Fitting a small helical binder to a DjlA domain

How do you cover an oily patch of protein when its edges carry charges of both signs? The site we are considering has leucines, alanines and a methionine at its center, with lysine, arginines and glutamates around them. A binder has to fit the first group while placing its own charges sensibly among the second.

The target is a co-chaperone DjlA N-terminal domain-containing protein from Alteromonadaceae: MAELHRLDTRQHQLHNEALIKLTVLLYQIDGKVTLTEQDYFDELLQEMSWHSGISKEAYVNDAIHQAREAIDSVAAPEFVRSLSDELNIDAARSLEVAMAITKVDGVRSEKEVELLALLANRVLARGLVA

We start from this 81-residue minibinder: PDELMEEVEKLFRMENKGGDLEKLLEKIEKLIEKVEELLKEVEAKEDDDEENKEEIKQLKVTIMMLRLLLEDVKEKMKKQQ

The binder presents its first and third helices to the site. Residues numbered 88 and above belong to the target, and those with lower numbers to the binder. Each step edits the best design so far, which we call the parent. All structures and outcomes here come from a model's predictions, and none is measured.

We begin with P1I, E9N, K57F and M64R together. P1 grazes N121, E9 rests on V113 and A117, K57 lies against L128 and V129, and M64 touches A92 and L95. Following these edits, the binder is predicted to bind far less tightly, and the model finds no reliable placement for it. Putting arginine on a nonpolar patch may be costly, but we cannot separate that from the other edits.

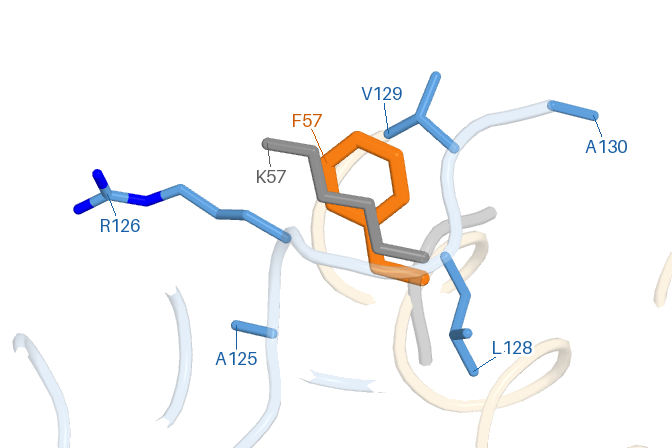
K57F near target A125, R126, L128 and V129, with the old side chain gray, the new one orange and target residues blue. In every panel, a dashed line is a polar contact in that particular model; the text counts only contacts that most of the models share.

Next comes F12M, in the first helix, where phenylalanine sits against M99, R108, V113 and L116. The sequence containing F12M is predicted to bind more tightly, and it becomes the parent. Methionine keeps only V113. Elsewhere, D2 gains a hydrogen bond to N121 and M5 reaches A120, while M64 leaves L95 and M65 leaves A120. Perhaps a flexible side chain lets the helix settle more comfortably than a rigid ring does.

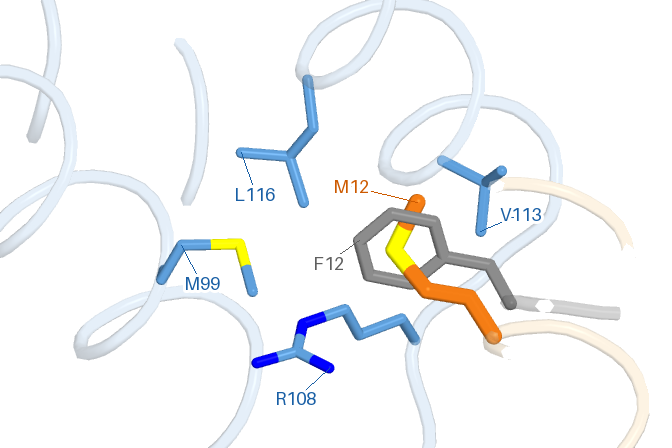
F12M with target M99, R108, V113 and L116.

Now take R13N, E15R, N16Q and K76Q. R13 forms a salt bridge with E110, and E15 with R108. N16 touches V107 and R108 and hydrogen-bonds to the R108 backbone, while K76 touches G106 and bonds to its backbone. So here's the deal with this variant: predicted binding is much worse, with no dependable pose. Removing one charge and reversing another probably disrupts the pairing along this edge, though no single edit can be blamed.

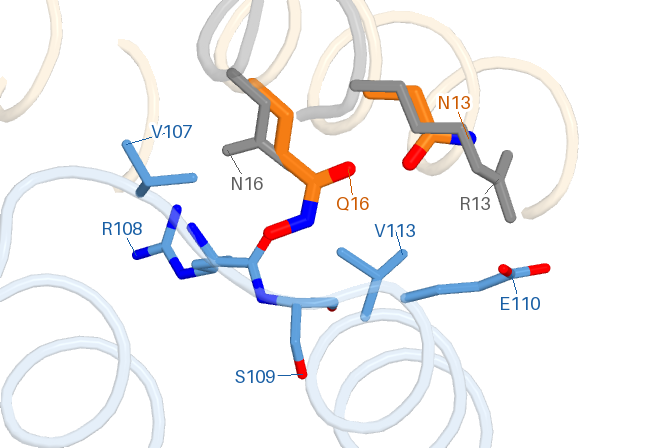
N16Q and R13N with target V107, R108, S109, E110 and V113.

The following step, E15Y, replaces only the glutamate paired with R108. With tyrosine there, the binder is expected to bind less tightly, so the parent stays. The ring merely brushes G106 and R108, and K76 loses its hold on G106, although M64 regains L95. A neutral ring seems a poor substitute for a negative charge beside this arginine.

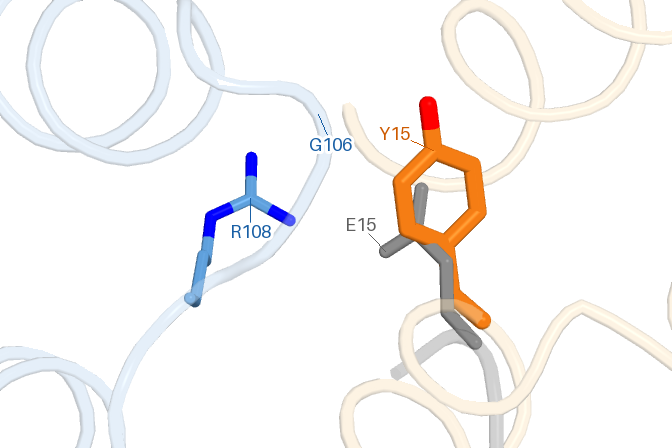
E15Y with target G106 and R108.

In the third helix we try D72R. The aspartate lies against K103 and makes salt bridges with both K103 and R108. The sequence containing D72R binds far more loosely in the model, which cannot place it with confidence. Here one edit is responsible, and the likely cause is repulsion from putting a positive charge beside a lysine and an arginine.

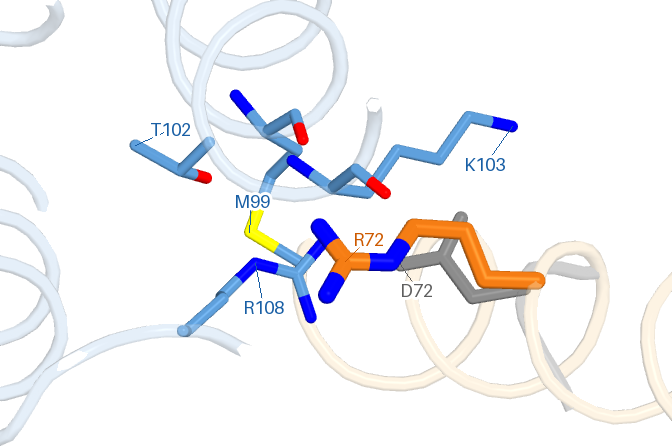
D72R, laid onto the earlier design's pose, with target M99, T102, K103 and R108.

Back in the first helix, E9K replaces a glutamate resting on V113 and A117. Here is how the E9K variant comes out: it is predicted to bind better, and we carry it forward. Lysine keeps that packing and adds a salt bridge to E114, which R13 now pairs with too. Its hydrocarbon stem suits the nonpolar surface, and its positive tip probably turns an unfavorable neighbor into a partner.

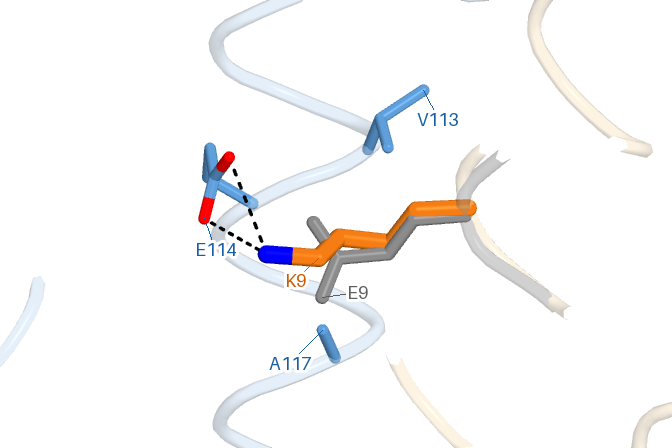
E9K with target V113, E114 and A117.

Then comes K57Y, at a third-helix lysine that in this parent touches A125. Following K57Y, the binder should bind about as tightly as the parent, by the model's estimate, and the edit is not kept. Tyrosine spreads across A125, R126 and V129, and Q58 settles against N121. The broader contact brings no clear gain, and the structure does not tell us why.

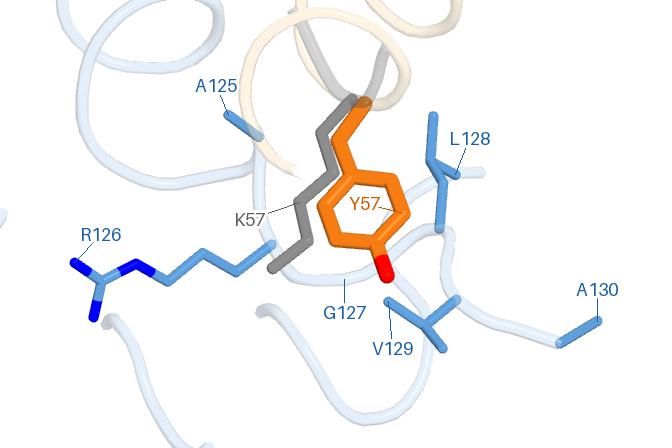
K57Y with target A125, R126, L128 and V129.

D2S alters the start of the first helix, where aspartate hydrogen-bonds to N121 and pairs with R122. The sequence containing D2S has essentially unchanged predicted affinity, and we keep the parent. Serine only skims N121. Polar contacts at an exposed helix end compete with water, which may explain why these are so easily spared.

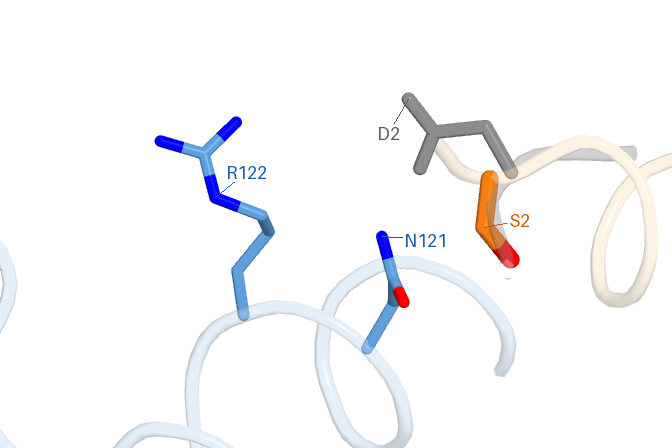
D2S with target N121 and R122.

We now combine K9Q, E15T, V61D and K76E. In the parent, K9 lies on V113 and A117 and pairs with E114, E15 pairs with R108, V61 nestles against A120 and L124, and K76 bonds to the G106 backbone. The verdict on this variant is much worse predicted binding. Q9 still touches V113 and A117, but E114 loses its bridges to positions 9 and 13. T15 and E76 make no lasting contact, and D61 hardly meets its nonpolar surroundings. Q58 gains a bond to the N121 backbone. Lost charge pairs and an acid on an oily patch could both contribute.

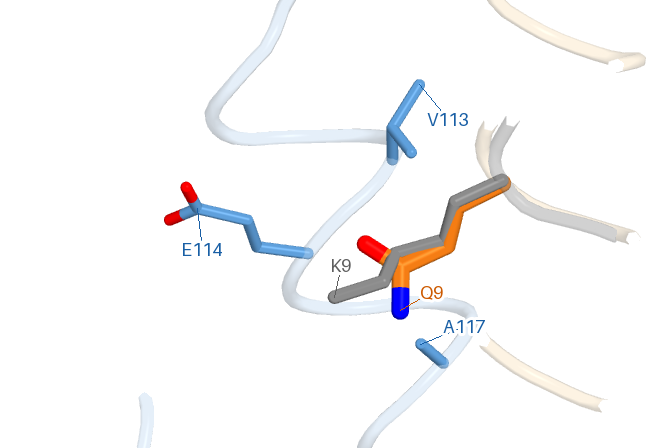
K9Q with target V113, E114 and A117.

Another set is K9T, R13A, K57L and K76R. K9 and R13 both pair with E114, R13 also with E110, K57 touches A125, and K76 holds G106. Following these edits, the binder is predicted to bind far less tightly. T9 keeps only V113, A13 loses steady contact, L57 touches L128, and R76 just brushes G106. E54 reaches V129, while V61 leaves L124. Stripping the target's glutamates of their partners is a plausible cause, though the edits are not tested apart.

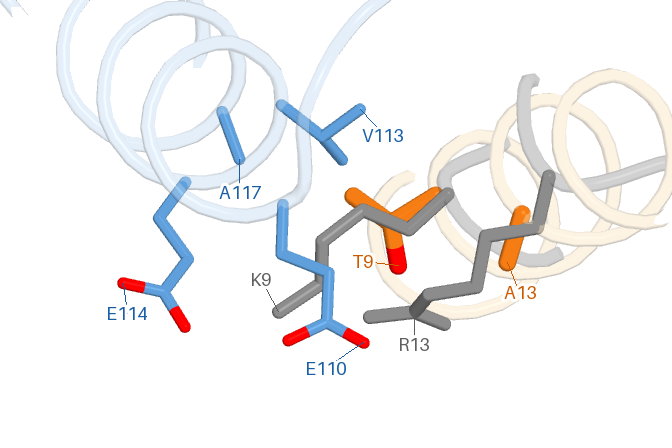
K9T and R13A with target E110, V113, E114 and A117.

R13P, by itself, replaces the arginine bridging E110 and E114. The sequence containing R13P binds more loosely in the prediction and is set aside. Proline touches V113, and the backbone at positions 12 and 13 now bonds to R108. M12 reaches L116 and M65 reaches A120, but E15 loses its salt bridge and N16 loses V107 and its bond to R108. Proline removes a charge and tends to distort helices, so both effects may be at work.

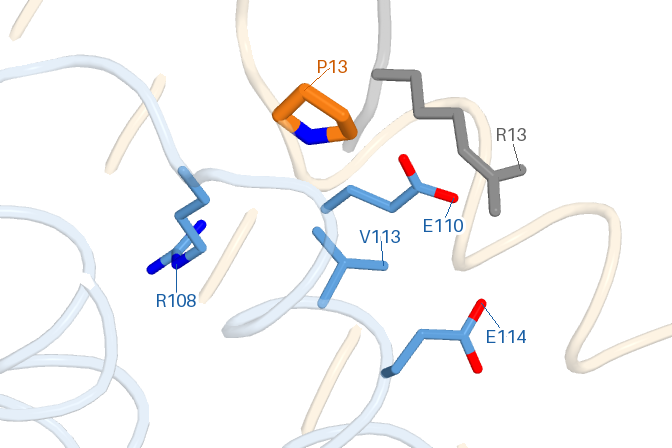
R13P with target R108, E110, V113 and E114.

Consider P1M, E15Q, E75I and K76L. P1 grazes N121, E15 pairs with R108, E75 pairs with K103, and K76 holds G106. So here's the deal with this one: it is expected to bind much worse. M1 still only grazes N121, Q15 scarcely reaches R108, and neither I75 nor L76 stays in contact. Losing acids opposite the target's basic patch is a likely contributor, in keeping with E15Y.

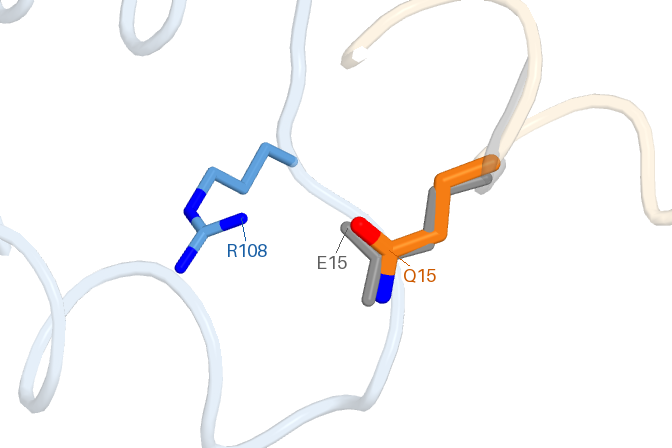
E15Q with target R108.

Next we make P1S, E54S, K57Y and D72E. P1 grazes N121, E54 pairs with R126, K57 touches A125, and D72 bridges K103 and R108. Following these edits, the binder is predicted to bind more tightly, and all four enter the new parent. S1 still just brushes N121, and S54 touches V129. Y57 lies on L124, A125 and L128, with hydrogen bonds to N88 and the L124 backbone. E72 keeps the R108 bridge and touches K103 without pairing, while K76 no longer packs against G106. Since K57Y alone made little difference, the gain needs something from the other edits. Perhaps the smaller serine at 54 lets the ring reposition, but that remains a guess.

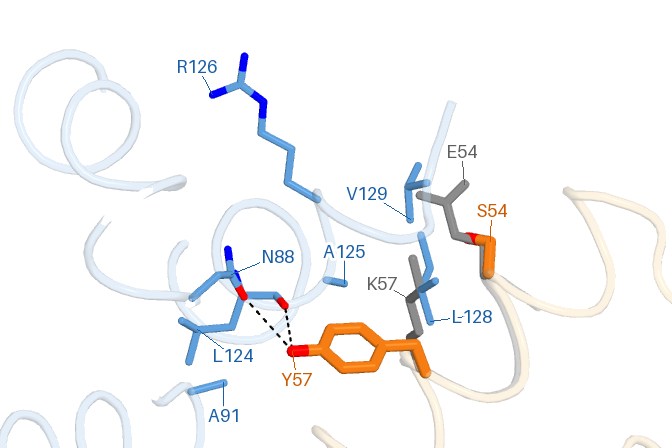
K57Y and E54S with target N88, A91, L124, A125, R126, L128 and V129.

K78A replaces a lysine near the end of the third helix that makes no lasting target contact. The sequence containing K78A binds with about the same modelled tightness, and the parent stands. Alanine does not reach the target either, so the position probably matters little to the interface.

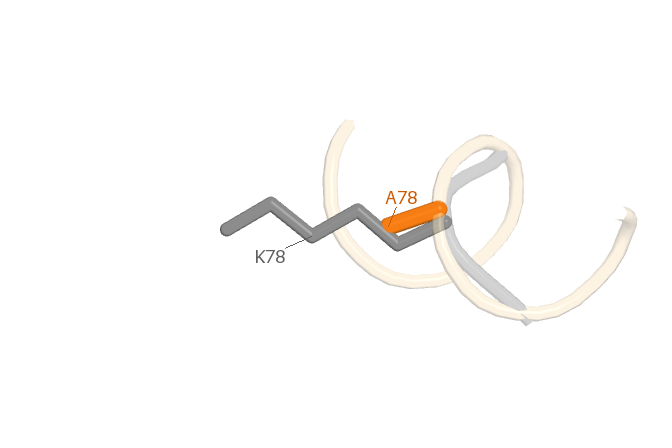
K78A, with no target residue close enough to be drawn.

With K9A we shorten the lysine that covers V113 and A117 and pairs with E114. The story for this variant is worse predicted binding, so K9 stays. Alanine hardly reaches V113, and R13 also loses E114, although M5 picks up A120. Together with E9K, this suggests that the position benefits from both length and positive charge.

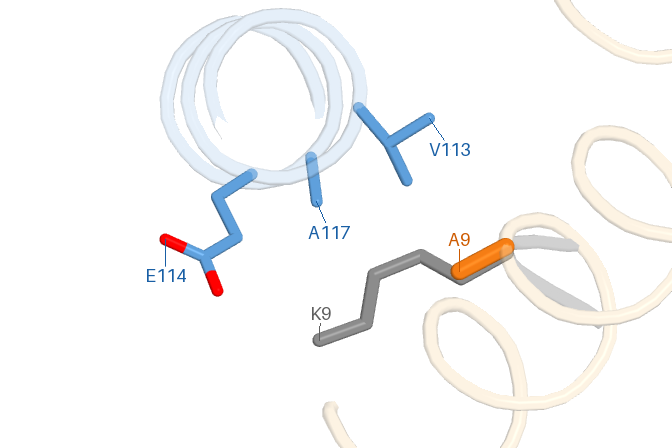
K9A with target V113, E114 and A117.

E50L changes a third-helix glutamate that only skims L128. Following E50L, the binder is expected to bind about as tightly as the parent, which we retain. Leucine skims V129 instead. It is probably too far out to bury much nonpolar surface.

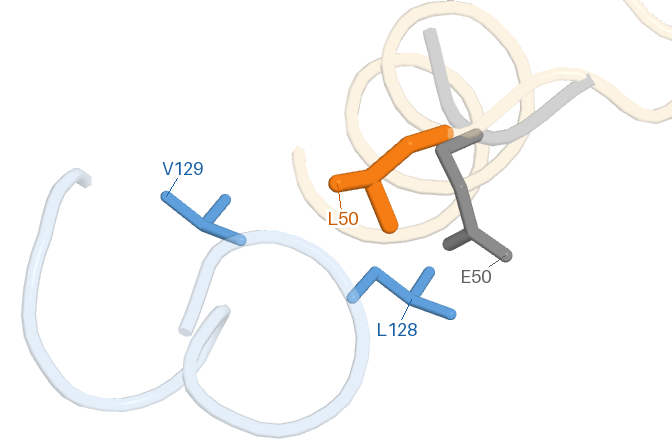
E50L with target L128 and V129.

K76S replaces a lysine that bonds to the G106 backbone but also sits near the like charge of K103. The sequence containing K76S shows little change in predicted binding and is not adopted. Serine makes no lasting contact, and Y57 slips off L124. The lost bond and the relieved repulsion may cancel. This also cautions us against blaming position 76 for the earlier combined losses.

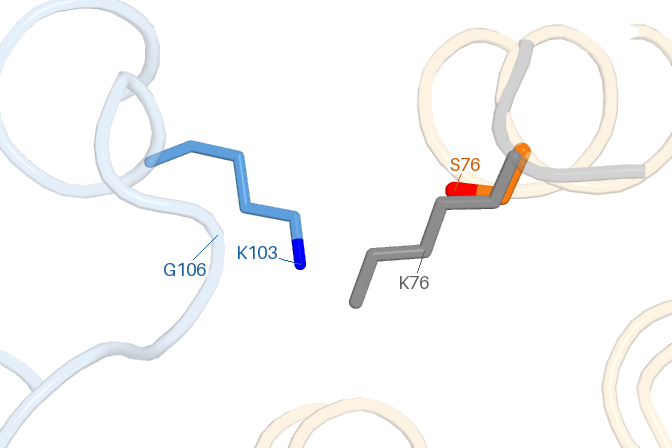
K76S with target K103 and G106.

M65L sits in the middle of the interface, where methionine touches L95, M99 and L116. And here's the deal with M65L: predicted binding is about the same, so the parent remains. Leucine keeps L95 and M99, while M12 takes up L116, M64 reaches L95 and Y57 touches R126. Neighbors appear able to compensate for a modest change in nonpolar shape.

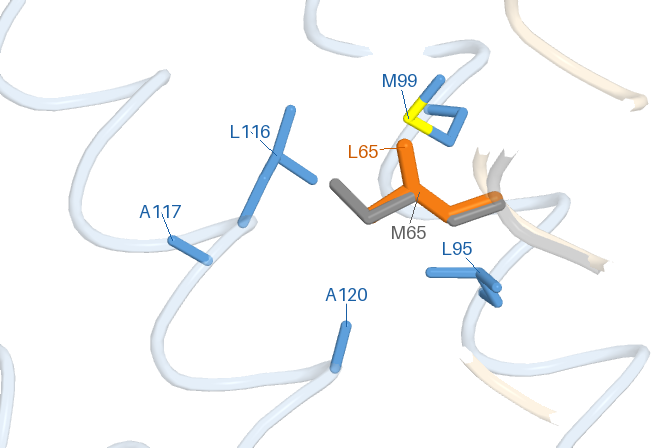
M65L with target L95, M99, L116, A117 and A120.

The best design carries F12M, E9K, P1S, E54S, K57Y and D72E. It has a confidently modelled interface and is predicted to bind far better than the start.

Its sequence is: SDELMEEVKKLMRMENKGGDLEKLLEKIEKLIEKVEELLKEVEAKEDDDEENKSEIYQLKVTIMMLRLLLEEVKEKMKKQQ

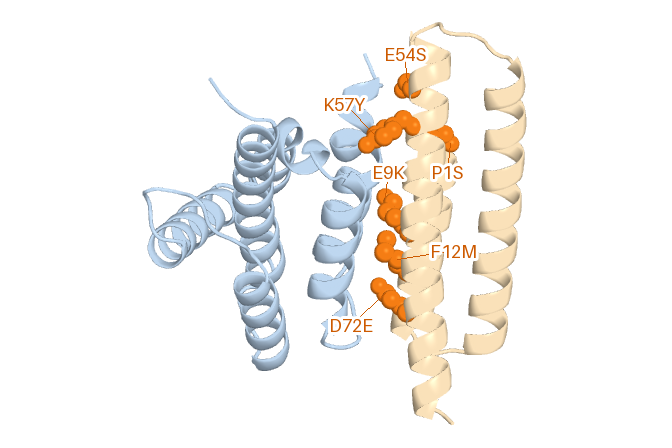
The final complex, with the target pale blue, the binder pale orange and side chains that differ from the start as orange spheres.

So what does this target want? The predictions favor a nonpolar center with matched charges on either side. Binder M5, V61, M64, M65, L68 and L69 cover the surface around target A92, L95, M99, L116, A117 and A120, although most of these positions are not tested alone. Position 12 does better with methionine than phenylalanine, and 65 accepts methionine or leucine.

Opposite target E110 and E114, the predictions favor long, positive side chains at binder positions 9 and 13. Opposite target K103 and R108, they favor acids at 15 and 72, with N16 nearby bonding to the R108 backbone. Tyrosine at 57 can combine packing with hydrogen bonds, but it appears in an improved design only alongside other edits. Positions 2, 50, 76 and 78 tolerate the single edits tried.

The clearest thing to avoid is a positive charge at 72. The predictions also disfavor alanine at 9, proline at 13 and tyrosine at 15 and, less certainly, charges at 61 or 64 in the nonpolar center.